# Minibinder design against a ligand-binding SRPBCC domain-containing protein

The target is a ligand-binding SRPBCC domain-containing protein.

Target sequence: MELILLTTDINAPVQKCFDLSRNIDLHQQSMQQAKEKAIDGKTCGLIELGESVTWLARHFGCSFRMTNQITVMEKPFRFIDEMTRGPFKSLRHLHQFNARDNFTEMIDVFEFEAPFGFLGWIAEKTYLKYYMRRLLVKRNHFIKAIAEKP

Starting binder sequence: MSKKEKLKKFIKRFEEFIKEQEEFAKEEKEDIGDDGDEEDIIMIKGMKIFVKILKEILEELKKALEEL

Co-folded model of the target and the binder:
């Protein structure tokens, strides 16, 4: 079980940060290098509780499909998406938004278990956590940039 | 298909996979550029180690093939 914890301070209201973080169109825009496309389920707009989206993406030098579902949503403060189908044994992402005096504190708790098999184990021991962290950091910088526009 | 032929096919696919991993590491290094933080540097080093381990496994597979 790998754990990544990120905190991003965003100069924007909680409601805006919350909605941008669940916007399928913005996720695709933030992951241009990975060529992520929403191909099934909620393919655009704001994803809601119980809804799923299937991504076609290129990561780790490979193309794959991954389906995530929103399993918890407490507007506008938190939501959880979980992988229901994909290359990992498990993947769960908690999004938390705390209102502070002049900004939103956006907290990401990202948990995953490496893919089955020997190659998955080696990737986990060498680079996988750092790669997943880099993806989240890039996503969060993109969300921050959009949220802070007037 | 014989045991030897199955191993040859696996080795061929594994060589292709290693090339894909080298290209992936190169693409990530180029994306980071000169402005990588400490964890980006660790990621790139880890990717190189991953490829090195895969190449060592490939060499053992090739030795095993020669014995069949």

Every structure and outcome here is a computed view of the interface, not a laboratory measurement.

## 1. Positions 21 and 54

The candidate with Q to H at position 21 and L to V at position 54 is compared with the starting binder, and its binding is predicted to be better. Binder H21, on helix 1, keeps glutamine's hydrogen bond to the backbone of target F60. Its ring also rests against target F60 and Y127 and hydrogen-bonds to the latter. Position 54, on helix 2, stays marginal, so histidine is the likelier contributor, though it is not tested alone. Both replacements enter the working design.

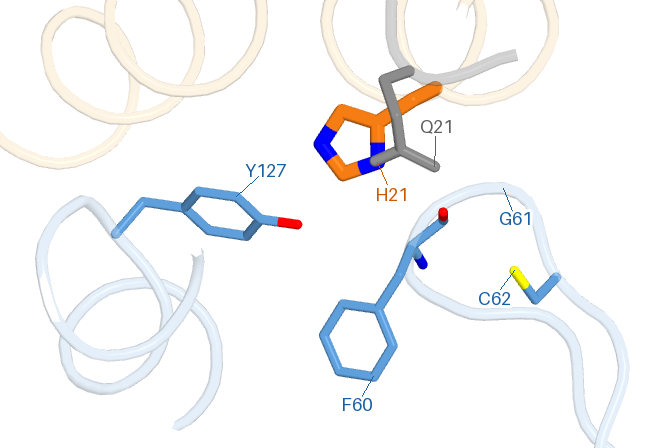
Q to H at position 21, with the old side chain gray, the new one orange, and target F60, G61, C62 and Y127 blue. Here and below, any dashes link polar atoms that lie close in one sampled model; the text counts only contacts that most of the models share.

## 2. Positions 24 and 39

The computed binding call for F to E at position 24 with E to K at position 39 is a large loss. Binder F24 normally sits among target F60, Y127 and Y131, while binder E39 forms a salt bridge with target R133. The candidate cannot be placed reliably, but a charge among aromatic rings and a lysine facing arginine are both plausible penalties. Neither replacement is kept.

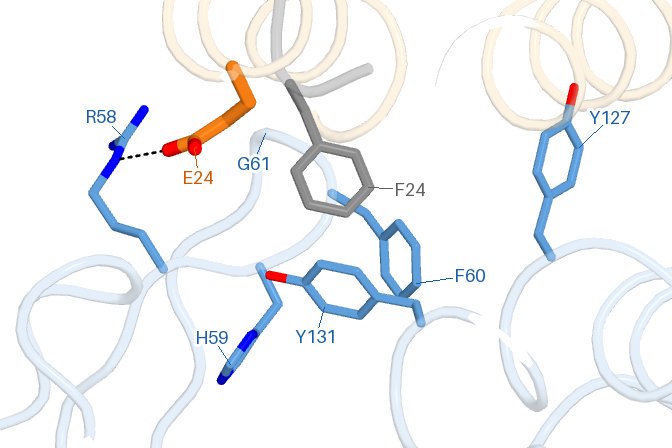
F to E at position 24, with target F60, Y127 and Y131.

## 3. Positions 14, 20 and 47

On the predictions, F to K at position 14, E to L at position 20 and M to H at position 47 are together a large loss for binding. In the working design, F14 covers target F118 and L119, E20 pairs with target R58, and M47 meets target Y127. The candidate's placement is uncertain, but each replacement inverts the polarity of a matched contact. The working design stands.

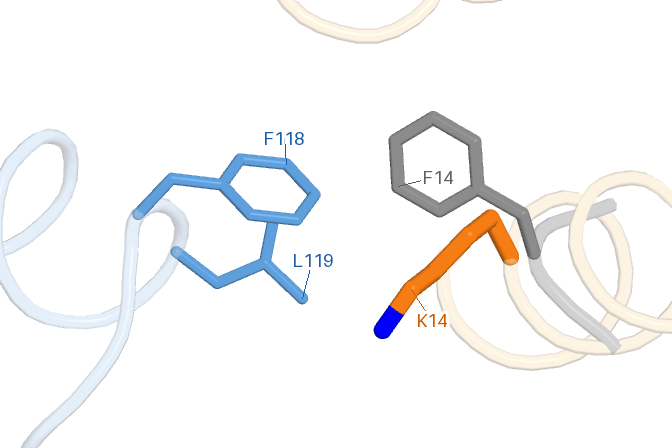
F to K at position 14, overlaid on the earlier pose beside target F118 and L119.

## 4. Positions 10, 24 and 49

With F to L at position 10, F to G at position 24 and I to L at position 49, predicted affinity decreases. Binder G24 only grazes target F60, giving up the ring's contacts with Y127 and Y131. Binder L10 loses a faint contact with target F118, while binder L49 still meets target T126. The vacated aromatic site probably matters, and binder H21 also loses its hydrogen bond to the target backbone. The candidate is dropped.

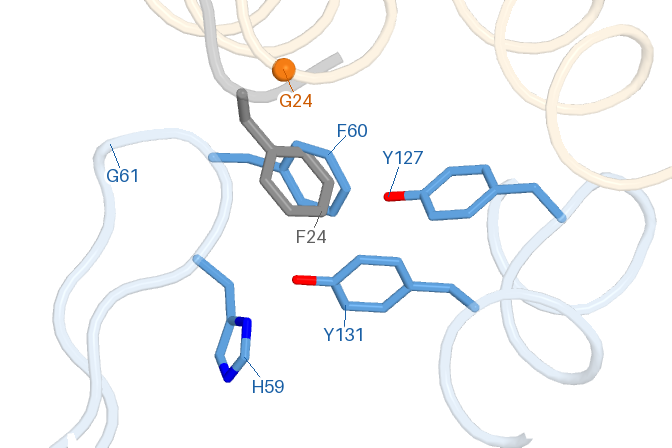
F to G at position 24, with target F60, Y127 and Y131.

## 5. Positions 28 and 47

The expected outcome of E to Y at position 28 with M to Y at position 47 is a large loss of binding. Binder E28 hydrogen-bonds to target Q33, lies against Y131 and pairs with R134, while binder M47 contacts target Y127. No dependable complex emerges. Rigid tyrosines may crowd the target's own rings, and a complementary charge disappears. Neither is retained.

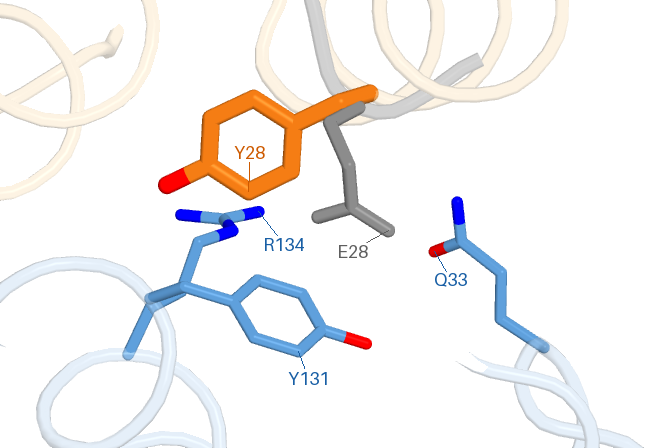
E to Y at position 28, overlaid on the earlier pose beside target Q33, Y131 and R134.

## 6. Positions 42 and 50

The binder takes I to L at position 42 and F to W at position 50, and severe impairment of predicted binding follows. On helix 2, I42 leans on target Y130, and F50 fits against target I122, A123 and Y127. Tryptophan may be too large for that space, although the new geometry is unresolved and leucine's different branching could also contribute. The working design is unchanged.

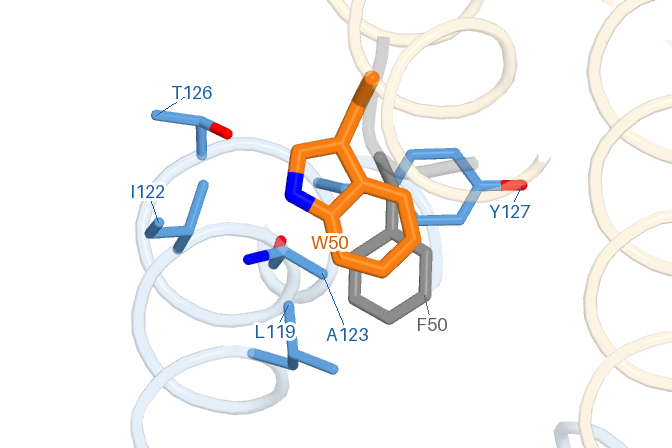
F to W at position 50, with target I122, A123 and Y127.

## 7. Positions 14, 21 and 43

Set against the working design, the candidate with F to Y at position 14, H to Y at position 21 and M to I at position 43 is predicted to bind far worse. It has no trustworthy placement and is dropped. Binder M43 normally lies among target Y130, Y131 and R134, where branched isoleucine may fit poorly. Tyrosine may also be too long to reproduce binder H21's hydrogen bonds, and at position 14 it brings a hydroxyl to a nonpolar patch.

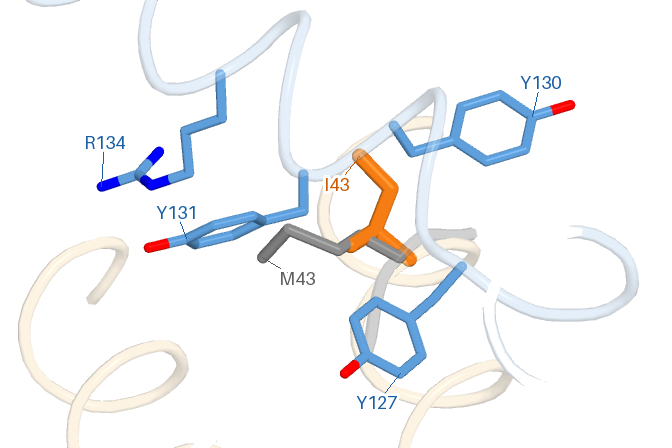
M to I at position 43, overlaid on the earlier pose beside target Y130, Y131 and R134.

## 8. Positions 27, 40 and 47

For E to D at position 27, D to E at position 40 and M to G at position 47, the modelled binding call is a large loss. Binder E27 only skims target Q33, whereas binder D40 pairs with target R134 and binder M47 meets target Y127. The new contacts are unknown. A longer acid may misalign the salt bridge, and glycine removes packing and tends to loosen helices. None is kept.

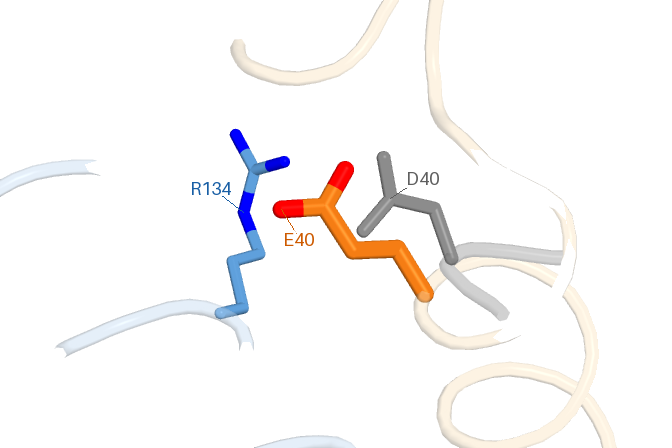
D to E at position 40, overlaid on the earlier pose beside target R134.

## 9. Positions 28 and 46

E to Y at position 28 with G to F at position 46 reads as a large loss for predicted binding. Binder G46 lies close to target T126 and Y127, so a phenyl ring may not have room. Replacing binder E28 again removes an acid from beside target Q33 and R134. The complex is too uncertain to show either effect, and the candidate is set aside.

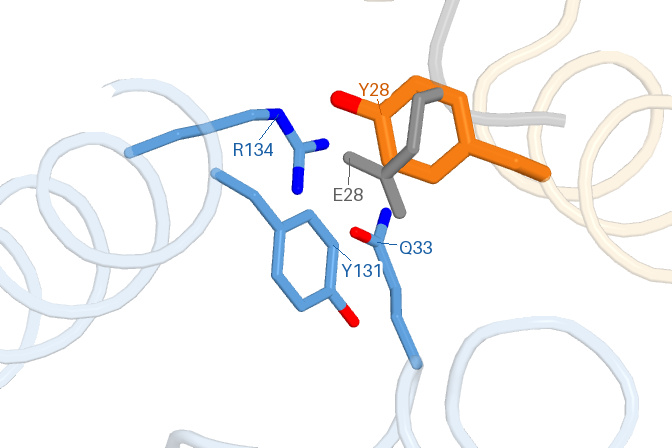
E to Y at position 28, with target Q33, Y131 and R134.

## 10. Positions 24 and 37

As a result of F to M at position 24 and D to Q at position 37, computed affinity falls sharply. Binder M24 reaches target F60 and Y131 but misses Y127, suggesting that a flexible chain is an incomplete substitute for the ring. In the binder's loop, neutral Q37 gives up the salt bridge with target R133. Binder F14 also leaves target F118 and L119. The working design stands.

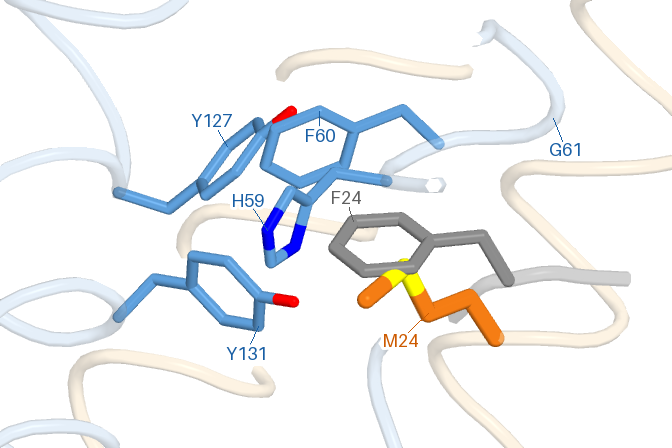
F to M at position 24, with target F60, Y127 and Y131.

## 11. Positions 32 and 40

The predicted outcome of I to F at position 32 with D to K at position 40 is a large loss of binding. Both original residues engage target R134. Binder F32 has no lasting contact, while binder K40 lies against the arginine with no salt bridge. Repulsion between like charges is a reasonable explanation, though it is not isolated. Both replacements are discarded.

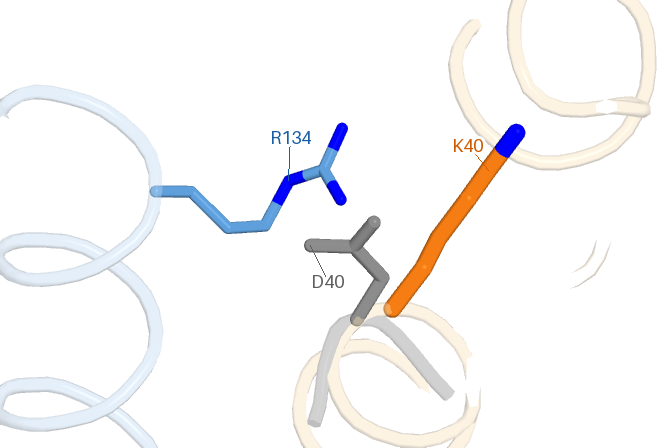
D to K at position 40, with target R134.

## 12. Positions 17, 21 and 28

The binder receives F to Y at position 17, H to Y at position 21 and E to K at position 28, and modelled binding is severely impaired. No reliable arrangement is found. Binder F17 normally contacts target C62 and L119, nonpolar partners with little to offer a hydroxyl. Binder Y21 may disrupt histidine's hydrogen bonds, and K28 may repel target R134. None carries forward.

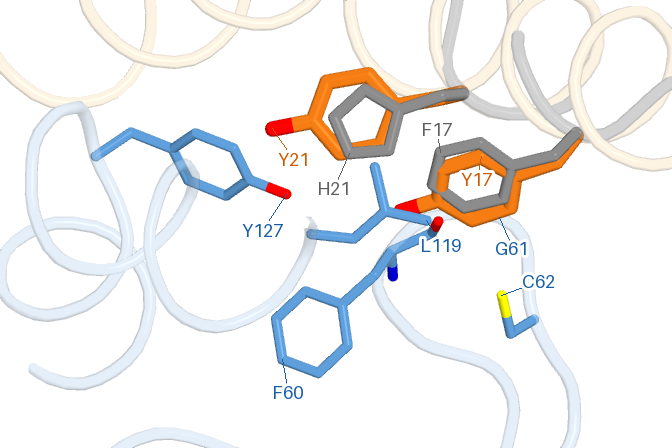
H to Y at position 21 and F to Y at position 17, overlaid on the earlier pose beside target F60, C62, L119 and Y127.

## 13. Positions 20, 32 and 39

The candidate with E to N at position 20, I to V at position 32 and E to D at position 39 is predicted to bind better than the working design. The shorter side chains keep most contacts: binder N20 with target G61, V32 with target R134, and D39 with target Y130 and R133, salt bridge included. Binder M47 now also reaches target Y131.

Salt bridges disappear between binder position 20 and target R58, and between binder E28 and target R134. A closer fit may compensate, but the contacts do not single out a cause. All three replacements join the working design.

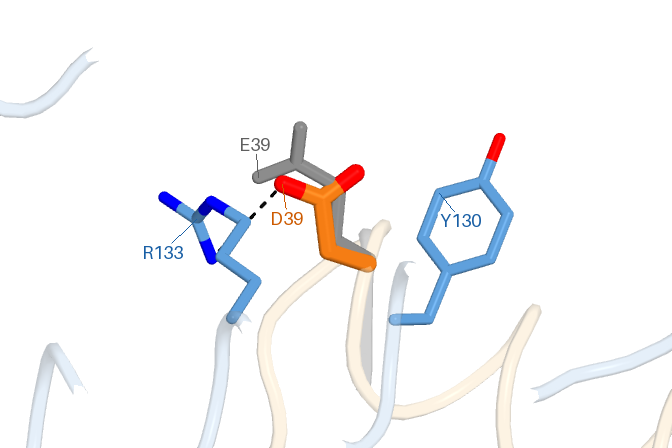
E to D at position 39, with target Y130 and R133.

## 14. Positions 8, 14 and 24

The computed binding call for K to E at position 8, F to Y at position 14 and F to A at position 24 is a large loss. Position 8 stays out of contact. Binder Y14 keeps target L119 but loses F118, and binder A24 keeps target F60 but cannot reach Y127 or Y131. Reduced aromatic packing seems the likeliest cause. The candidate is dropped.

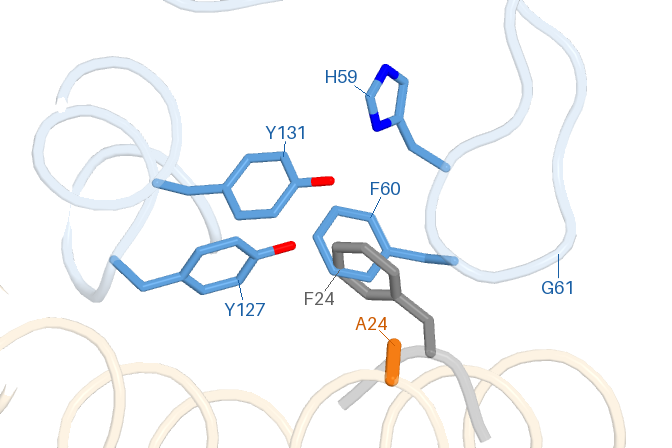
F to A at position 24, with target F60, Y127 and Y131.

## 15. Positions 53 and 54

As modelled, I to V at position 53 with V to A at position 54 is a large loss for binding. Locally little changes: binder V53 still meets target I122, and binder A54 brushes target L119. On helix 1, however, F17 loses target L119, H21 its hydrogen bond to target F60, and F24 target Y127. Trimming helix 2 may shift how the whole binder sits. Neither replacement is kept.

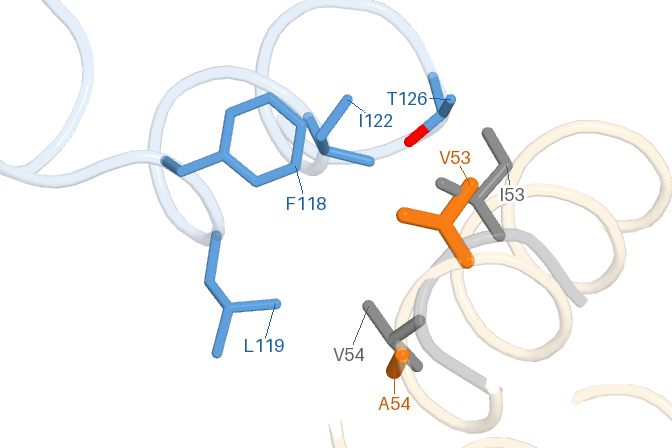
I to V at position 53 and V to A at position 54, with target F118, L119, I122 and T126.

## 16. Positions 14 and 28

With F to Y at position 14 and E to S at position 28, expected affinity decreases. Here binder Y14 retains both target F118 and L119. Binder S28 loses glutamate's hydrogen bond to target Q33 and its contact with Y131, which suggests that serine is too short, without excluding a cost from the tyrosine. The working design is unchanged.

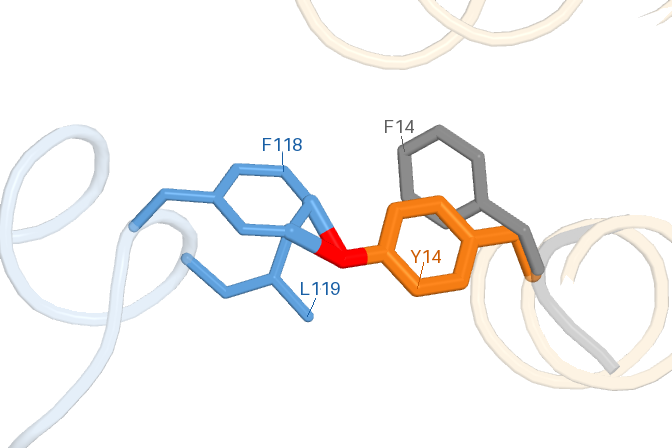
F to Y at position 14, with target F118 and L119.

## 17. Positions 15 and 64

The outcome of E to K at position 15 with A to I at position 64 is no real change in predicted binding. Neither binder position has a persistent target contact before or after, which probably explains why a reversed charge and added bulk are tolerated. The replacements are not carried forward.

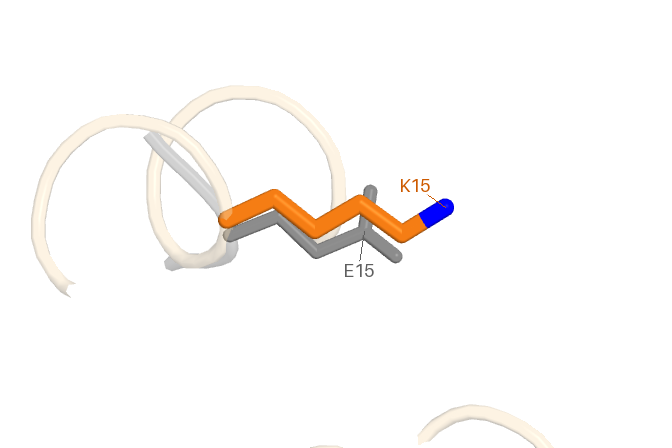
E to K at position 15, with no target residue near enough to be drawn.

## 18. Positions 49 and 54

The binder takes I to A at position 49 and V to A at position 54, and computed binding is heavily impaired. Binder I49 rests firmly on target T126, which alanine scarcely reaches. Binder A54 loses valine's light contacts with target L119 and I122. Helix 2 seems to need nonpolar bulk along this target helix, and the candidate is set aside.

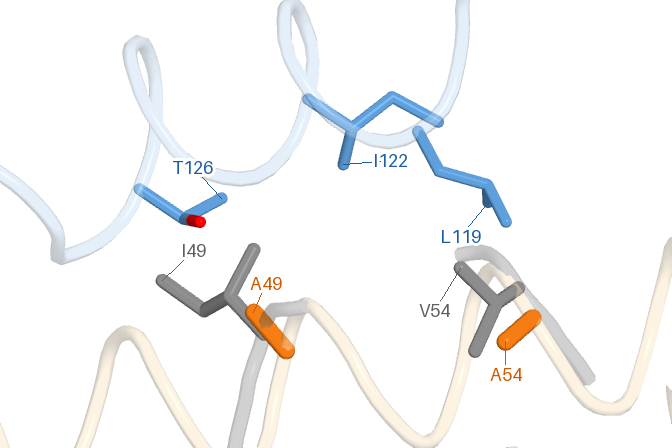
I to A at position 49 and V to A at position 54, with target L119, I122 and T126.

## 19. Positions 17 and 40

The candidate with F to L at position 17 and D to E at position 40 is predicted to bind far worse than the working design. Binder L17 holds target L119 but loses C62. Binder E40 keeps its charge yet forms no salt bridge with target R134, suggesting that length matters too. Neither replacement is retained.

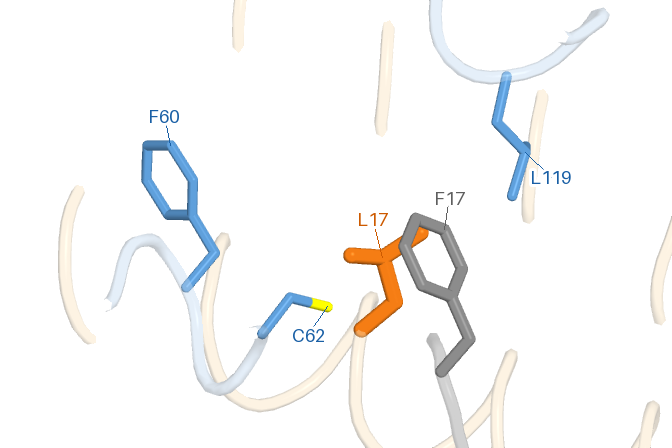
F to L at position 17, with target F60, C62 and L119.

## Best design

The best design by prediction is candidate 13. It carries E to N at position 20, Q to H at position 21, I to V at position 32, E to D at position 39 and L to V at position 54.

Final sequence: MSKKEKLKKFIKRFEEFIKNHEEFAKEEKEDVGDDGDEDDIIMIKGMKIFVKIVKEILEELKKALEEL

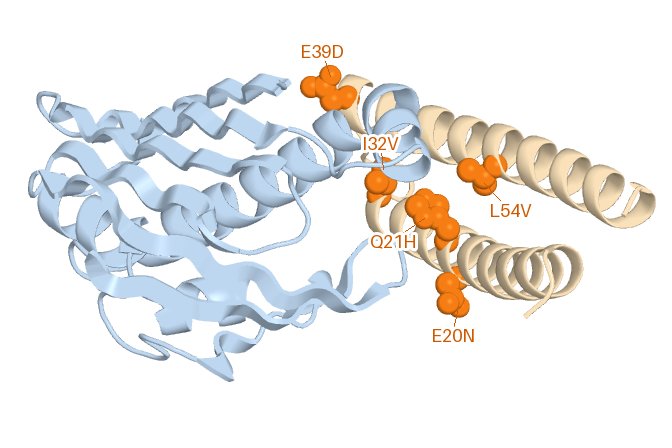
The final complex, with the target pale blue, the binder pale orange and side chains that differ from the start as orange spheres.

## What the target wants from a binder

Replacements are always tested in groups, so single-position preferences are inferences. On helix 1, the predictions favor phenylalanine at 24 among target F60, Y127 and Y131, and histidine at 21 for both packing and hydrogen bonding. Phenylalanines at 10, 14 and 17 cover the patch around target F118 and L119. On helix 2, they favor flexible methionines at 43 and 47 against the target's tyrosines, with nonpolar bulk at 42, 49, 50, 53 and 54.

Near target R133, R134 and K138, the favored design presents aspartates at 31, 37, 39 and 40, while glutamate at 28 reaches target Q33. The predictions argue against shrinking or charging position 24, putting lysine at 28, 39 or 40, lengthening the acid at 40, enlarging 46 or 50, and trimming 49 or 54 to alanine.